# Reshaping a nanobody against an Arcobacteraceae DNA-binding protein

The target is a DNA-binding protein from Arcobacteraceae, or possibly one domain of it: MNLEEEKREIIEDINKMNTESRLWLNTKELSKYLKVSIPLLESWRAKAFGPAYSNLGKRKIIYLKKDIAEFIIYNKVKNL

The starting binder is a 112-residue nanobody: EVQLVESGGGLVQAGGSLRLSCVASGIIFGLLNVAWYRQPPGNERDWVATIGYSGIKYADSVKGRFTVSRDNAKNTLYLQMNSLEPEDTATYYCWDFFNEIWGQGTLVTVSS

Predicted starting complex, target first:
Amino acid sequence: MNLEEEKREIIEDINKMNTESRLWLNTKELSKYLKVSIPLLESWRAKAFGPAYSNLGKRKIIYLKKDIAEFIIYNKVKNL
Amino acid sequence: EVQLVESGGGLVQAGGSLRLSCVASGIIFGLLNVAWYRQPPGNERDWVATIGYSGIKYADSVKGRFTVSRDNAKNTLYLQMNSLEPEDTATYYCWDFFNEIWGQGTLVTVSS
Repeated sequence: MNLEEEKREIIEDINKMNTESRLWLNTKELSKYLKVSIPLLESWRAKAFGPAYSNLGKRKIIYLKKDIAEFIIYNKVKNL
Repeated sequence: EVQLVESGGGLVQAGGSLRLSCVASGIIFGLLNVAWYRQPPGNERDWVATIGYSGIKYADSVKGRFTVSRDNAKNTLYLQMNSLEPEDTATYYCWDFFNEIWGQGTLVTVSS
């Protein structure tokens, strides 16, 4: 399975959270999807460890579903 | 297995510069989430900088003086340290977020 197919499958899995009408999740939704606490997601943002995000002002953070998928895929490390 | 090896530490006078290297052995995907930490003598490890998927971030204490960069062809992360101060004296470690592994560290001593 190629990387684009893997991303597509992850995005469709995220859509099962009743979010299909949007291309993005907020912090609370991402916390639920990844099973990672909101404080930990905030720490990841401060240190650039987590998925890419956009700050829309007034502390509104969105994560594009494609960036969430890439984070999941790219944080797998294969040892050869 | 993935291993991280730091090098480039040494003794330097205040105001000087030093470049540290962190070489990954094994195959990692792009070094996308690797950070520099430092441990001053007798203290806990403090976060210094990350070069990550969501961009590059620095601790406030090093902004403007330190620059992180990456050479993916060499599986190497760099930390350029300029305008060094005695407070920068520490053992510097690289840390891979994804594998949760640390390097052995390289000692930087900044003399006044």

The site spans the target's helix end and loop from W44 to A52, the helix carrying E70, F71, Y74 and N75, and the terminal L80. The binder meets it with all three CDR loops, and its N33, A35, T50, W95 and F97 gather around target F49.

All structures here are predicted, and effects on binding are computed from them rather than measured. Numbering runs sequentially along each chain, not by an antibody scheme. Each candidate is compared with the baseline, the best design up to that point.

## 1. N99→R

Problem: Binder N99, in CDR3, has no consistent contact with the target. Is the N99→R candidate predicted to be a poorer binder than the baseline?

Solution: No, it is predicted to be a far better one, and it becomes the baseline. R99 lies against target K78, and binder I28 picks up target L80. Both arginine and lysine are positive, so the gain probably reflects reach rather than charge pairing.

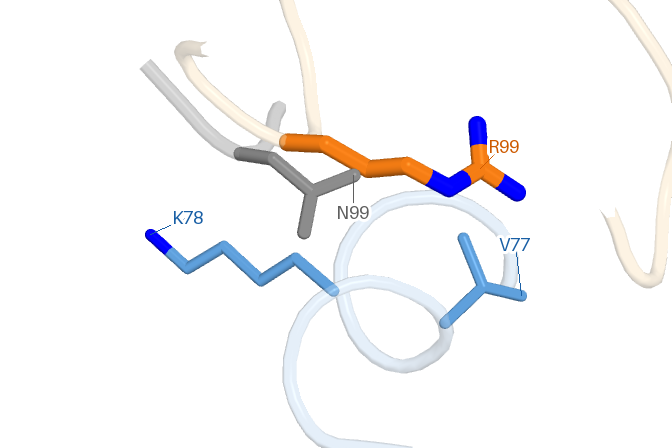
N99→R near target V77 and K78, with the old side chain gray, the new one orange and target residues blue. Each close-up shows one of several predicted models, with close polar atoms joined by dashes; some don't hold up in repeat predictions, and the text doesn't count them.

## 2. T50→N

Problem: Binder T50, in CDR2, hydrogen-bonds to the backbone of target K47 and nestles against K47, A48 and F49. How would modelled binding shift with T50→N?

Solution: It would likely weaken greatly, so the baseline stays. Asparagine keeps the hydrogen bond but packs only against F49. The binder repositions, and its CDR1 loses target V77 and L80. Threonine's compact shape seems to matter alongside its polarity.

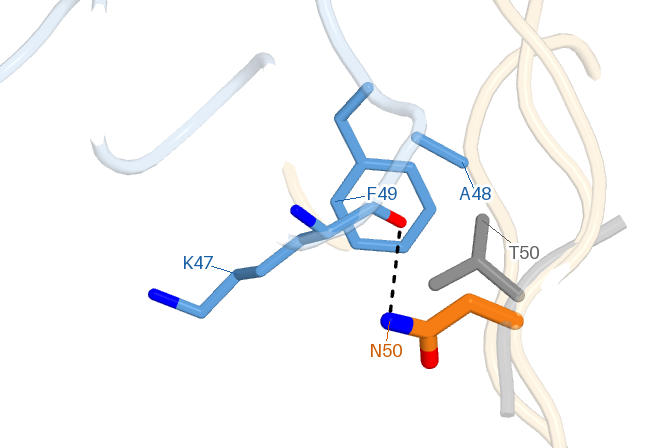
T50→N beside target K47, A48 and F49.

## 3. L32→Y

Problem: Binder L32, in CDR1, rests on target Y74. Does L32→Y reduce the predicted hold on the target?

Solution: Yes, the predicted hold is reduced, and leucine stays. Y32 still meets Y74, but binder Y53 loses its packing against target E70. The larger ring may crowd this part of the helix.

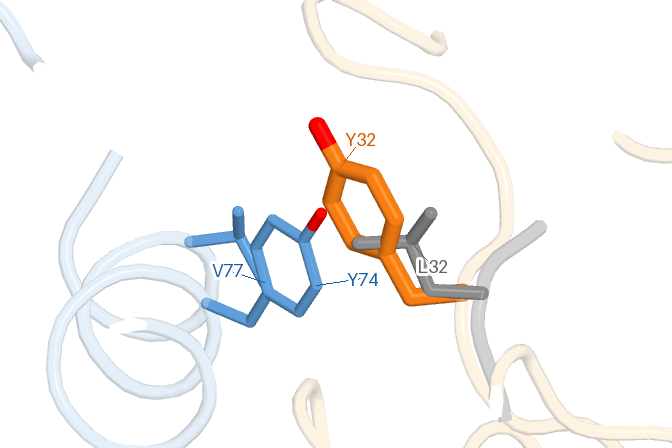
L32→Y with target Y74 and V77.

## 4. T50→I

Problem: Binder T50 fits against target K47, A48 and F49, hydrogen-bonding to the K47 backbone. Is T50→I expected to make a poorer binder?

Solution: Yes, a far poorer one in the prediction, and it is dropped. No reliable binding arrangement emerges. Isoleucine is branched like threonine, but it is larger and lacks the hydroxyl, so this spot plausibly needs both small size and a hydrogen bond.

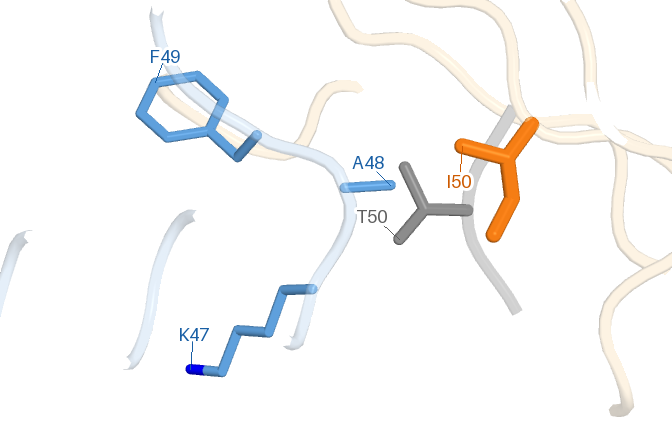
T50→I beside target K47, A48 and F49.

## 5. Y53→L

Problem: Binder Y53, in CDR2, leans on target E70 and Y74. How would predicted binding respond to Y53→L?

Solution: It would probably strengthen, and the change joins R99 in the baseline. L53 keeps Y74 and trades the acidic E70 for the aromatic F71. A shorter, wholly nonpolar side chain appears to suit these two rings better.

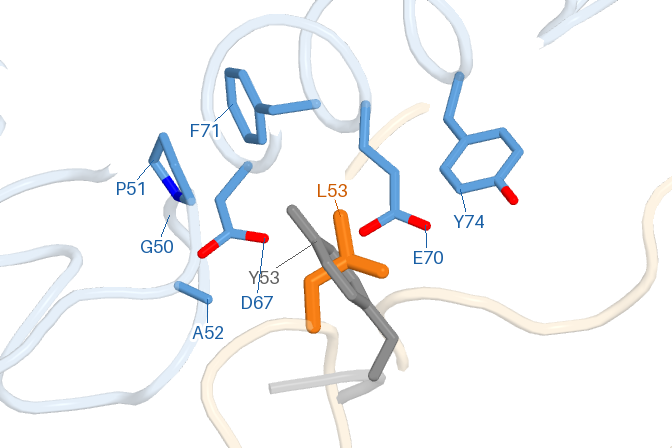
Y53→L among target residues including A52, E70, F71 and Y74.

## 6. F97→G

Problem: Binder F97, in CDR3, sits among target W44, F49 and F71. Does F97→G loosen the modelled grip?

Solution: Yes, the modelled grip is far looser, so F97 remains. The complex cannot be placed with confidence. Glycine probably leaves a hole in this aromatic cluster and may also make the loop floppier.

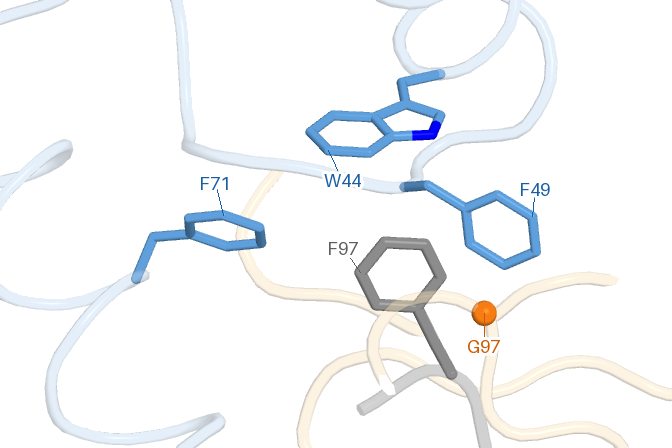
F97→G with target W44, F49 and F71.

## 7. I28→T

Problem: Binder I28, in CDR1, touches target L80. Is the I28→T candidate predicted to bind less well than the baseline?

Solution: No, it is predicted to bind about equally, and the baseline is unchanged. T28 still touches L80 and adds a hydrogen bond to its backbone. At a chain end, such a bond may be worth little more than the bond to water it replaces.

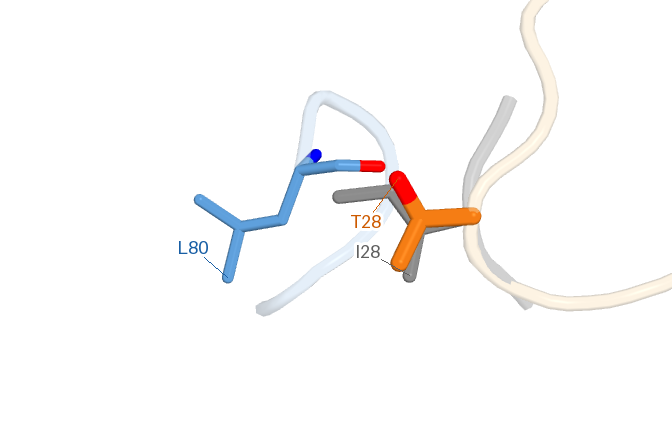
I28→T next to target L80.

## 8. F98→L

Problem: Binder F98, in CDR3, lies along target F71, Y74 and N75. What would F98→L do to computed binding?

Solution: It would likely weaken it sharply, and the change is discarded. L98 keeps F71 and N75 but exchanges Y74 for W44. CDR1 contacts rearrange along the target's tail, and binder N33 loses its hydrogen bond to the target F49 backbone. Hydrophobicity alone seems insufficient without the broad, flat ring.

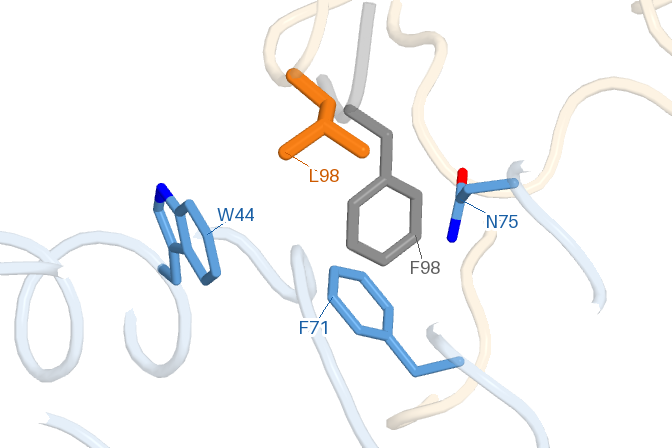
F98→L with target W44, F71 and N75, the old binder laid onto the new pose.

## 9. K57→D

Problem: Binder K57, in CDR2, runs alongside target A46, K47 and A48. Does K57→D lessen the expected hold?

Solution: Yes, the expected hold falls steeply, and lysine is kept. The prediction settles on no trustworthy pose. Aspartate is probably too short to replace lysine's packing, and its negative charge may sit badly near the carbonyls at a helix end.

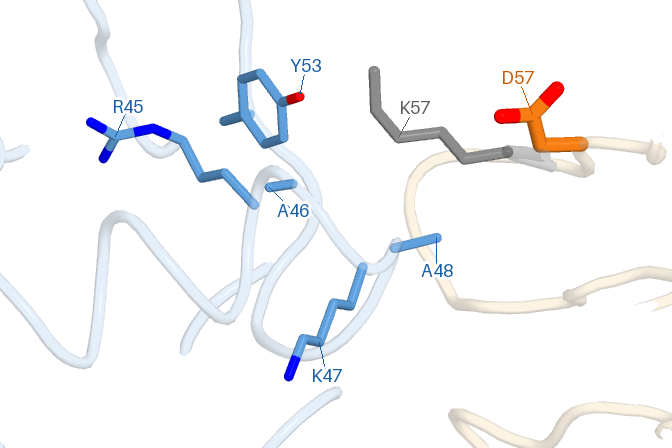
K57→D near target R45, A46, K47, A48 and Y53.

## 10. L32→V

Problem: Binder L32 contacts target Y74. Does L32→V give a poorer binder in the model?

Solution: No, it gives a better modelled binder, and V32 enters the baseline alongside L53 and R99. Valine keeps Y74, while binder F29 now reaches target L80. Taken with the tyrosine result, this suggests that less bulk lets CDR1 settle against the target.

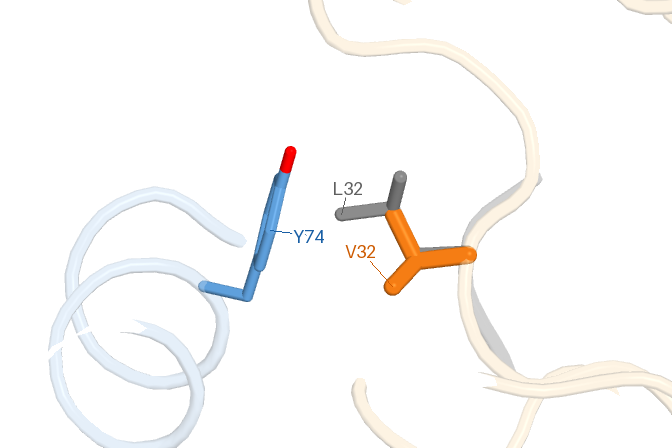
L32→V against target Y74.

## 11. F29→A

Problem: Binder F29, in CDR1, covers target V77 and L80. How would predicted binding move with F29→A?

Solution: It would probably hardly move, and the baseline keeps F29. A29 still touches V77, and its backbone hydrogen-bonds to that of L80. Either the ring contributes little or the new bond makes up for its loss.

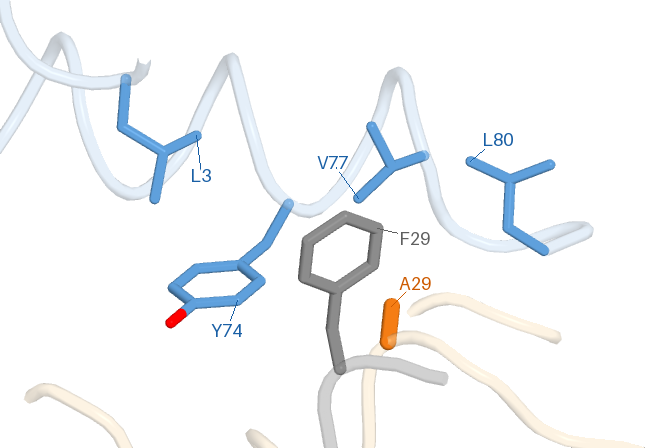
F29→A with target L3, Y74, V77 and L80.

## 12. I28→Y

Problem: Binder I28 rests against target L80. Does I28→Y weaken the computed hold?

Solution: No, the computed hold is essentially unaffected, and isoleucine stays. Y28 contacts the same L80. Since threonine also fares similarly, this edge position seems fairly indifferent to size and polarity.

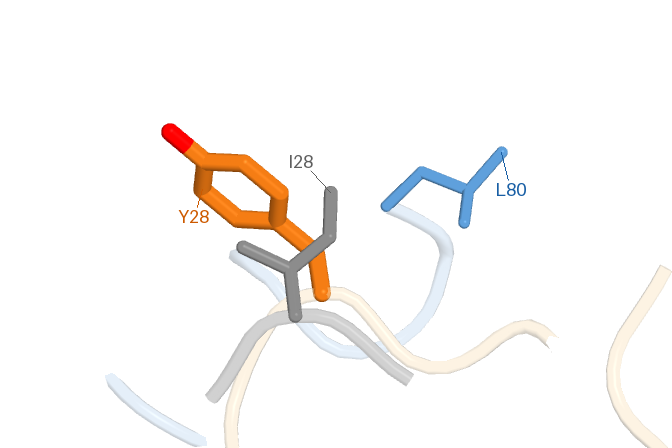
I28→Y next to target L80.

## 13. T50→N

Problem: Binder T50 still packs against target K47, A48 and F49 and bonds to the K47 backbone. With L53 and V32 now present, is T50→N predicted to give a poorer binder?

Solution: Yes, a far poorer predicted binder, so T50 is retained. Asparagine again preserves the hydrogen bond but loses packing against K47 and A48. The binder shifts, and its F29 moves from target V77 and L80 to I73 and Y74. The repeat supports a need for threonine's particular fit.

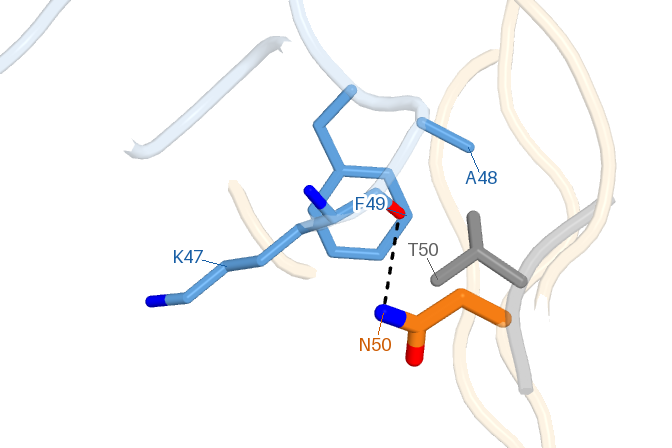
T50→N in the updated binder, beside target K47, A48 and F49.

## 14. F98→E

Problem: Binder F98 presses against target F71, Y74 and N75. How would modelled binding change with F98→E?

Solution: It would likely become much weaker, and the baseline stands. No dependable complex is predicted. Glutamate, like leucine, lacks the ring, and it would also bring a charge to a largely aromatic surface.

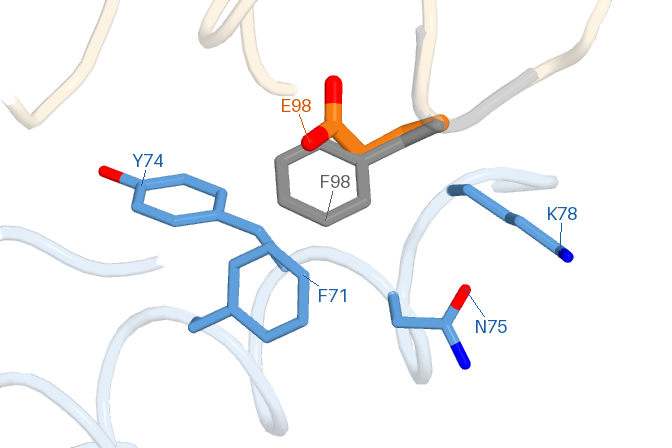
F98→E with target F71, Y74, N75 and K78, the variant laid onto the earlier design's pose.

## 15. F29→Y

Problem: Binder F29 lies over target V77 and L80. Does F29→Y reduce the predicted grip?

Solution: No, the predicted grip is much the same, and the change is not adopted. Y29 keeps the same partners. With alanine tolerated too, the side chain here appears to matter little.

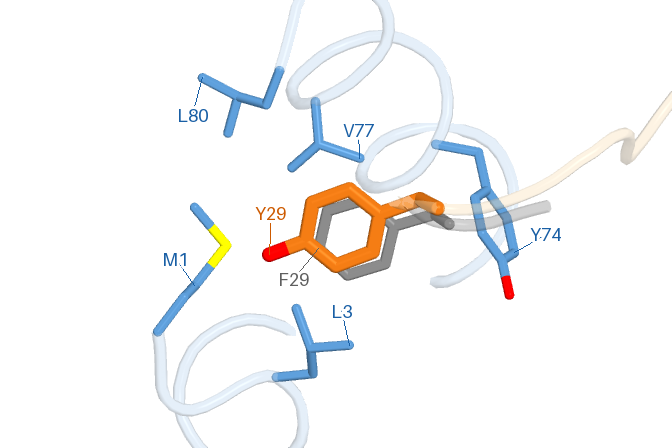
F29→Y with target M1, L3, Y74, V77 and L80.

## 16. G55→L

Problem: Binder G55, in CDR2, only grazes target A48. Is the G55→L candidate expected to be a poorer binder?

Solution: Yes, it is expected to be far poorer, and glycine stays. L55 meets target Y53, and binder K57 gains hydrogen bonds to that tyrosine and the target R45 backbone. However, CDR1 loses target L80, and binder N33 loses its bond to the target F49 backbone. Leucine may crowd the interface or strain a turn that relies on glycine.

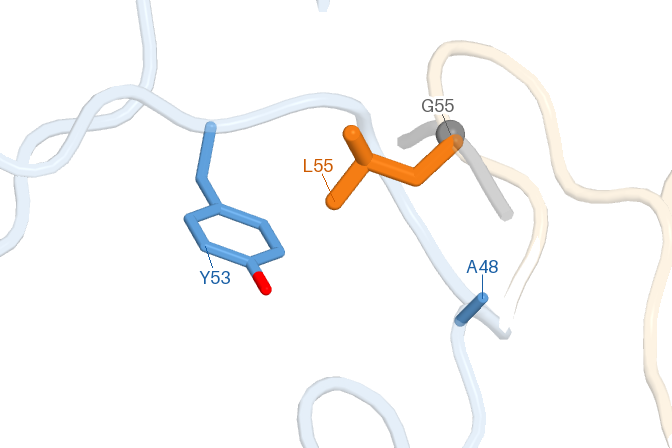
G55→L near target A48 and Y53.

## What the target wants from a binder

The best design carries L32→V + Y53→L + N99→R. Its interface is confidently modelled, and it is predicted to bind far better than the starting nanobody.

Its sequence is: EVQLVESGGGLVQAGGSLRLSCVASGIIFGLVNVAWYRQPPGNERDWVATIGLSGIKYADSVKGRFTVSRDNAKNTLYLQMNSLEPEDTATYYCWDFFREIWGQGTLVTVSS

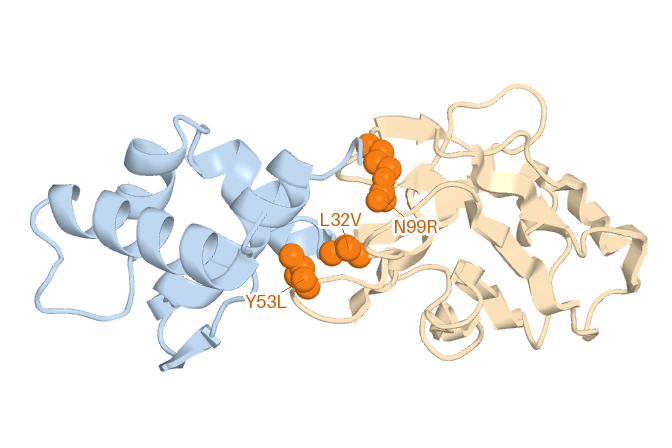
The whole final complex, with the target pale blue, the binder pale orange and side chains that differ from the start as orange spheres.

The predictions favor covering the target's aromatic patch of W44, F49, F71 and Y74. Binder positions 97 and 98 do best with their phenylalanine rings. Around them, the models prefer modest nonpolar side chains, valine at 32 and leucine at 53, over tyrosine at either position. Binder A35, Y37, W47 and W95 also enclose target F49, and N33 bonds to its backbone, though these positions are untested.

Along target A46 to F49, the predictions favor a small hydrogen-bonding threonine at binder 50, a long lysine at 57 and glycine at 55. At the target's tail they favor arginine at binder 99, which in the final model packs against K78 and hydrogen-bonds to its backbone. Binder positions 28 and 29 tolerate every substitution tried.

The models argue against removing the CDR3 rings, enlarging binder positions 32, 50 or 55, and placing acidic residues at 57 or 98. New contacts bring no predicted benefit when they come at the cost of the existing fit around target F49.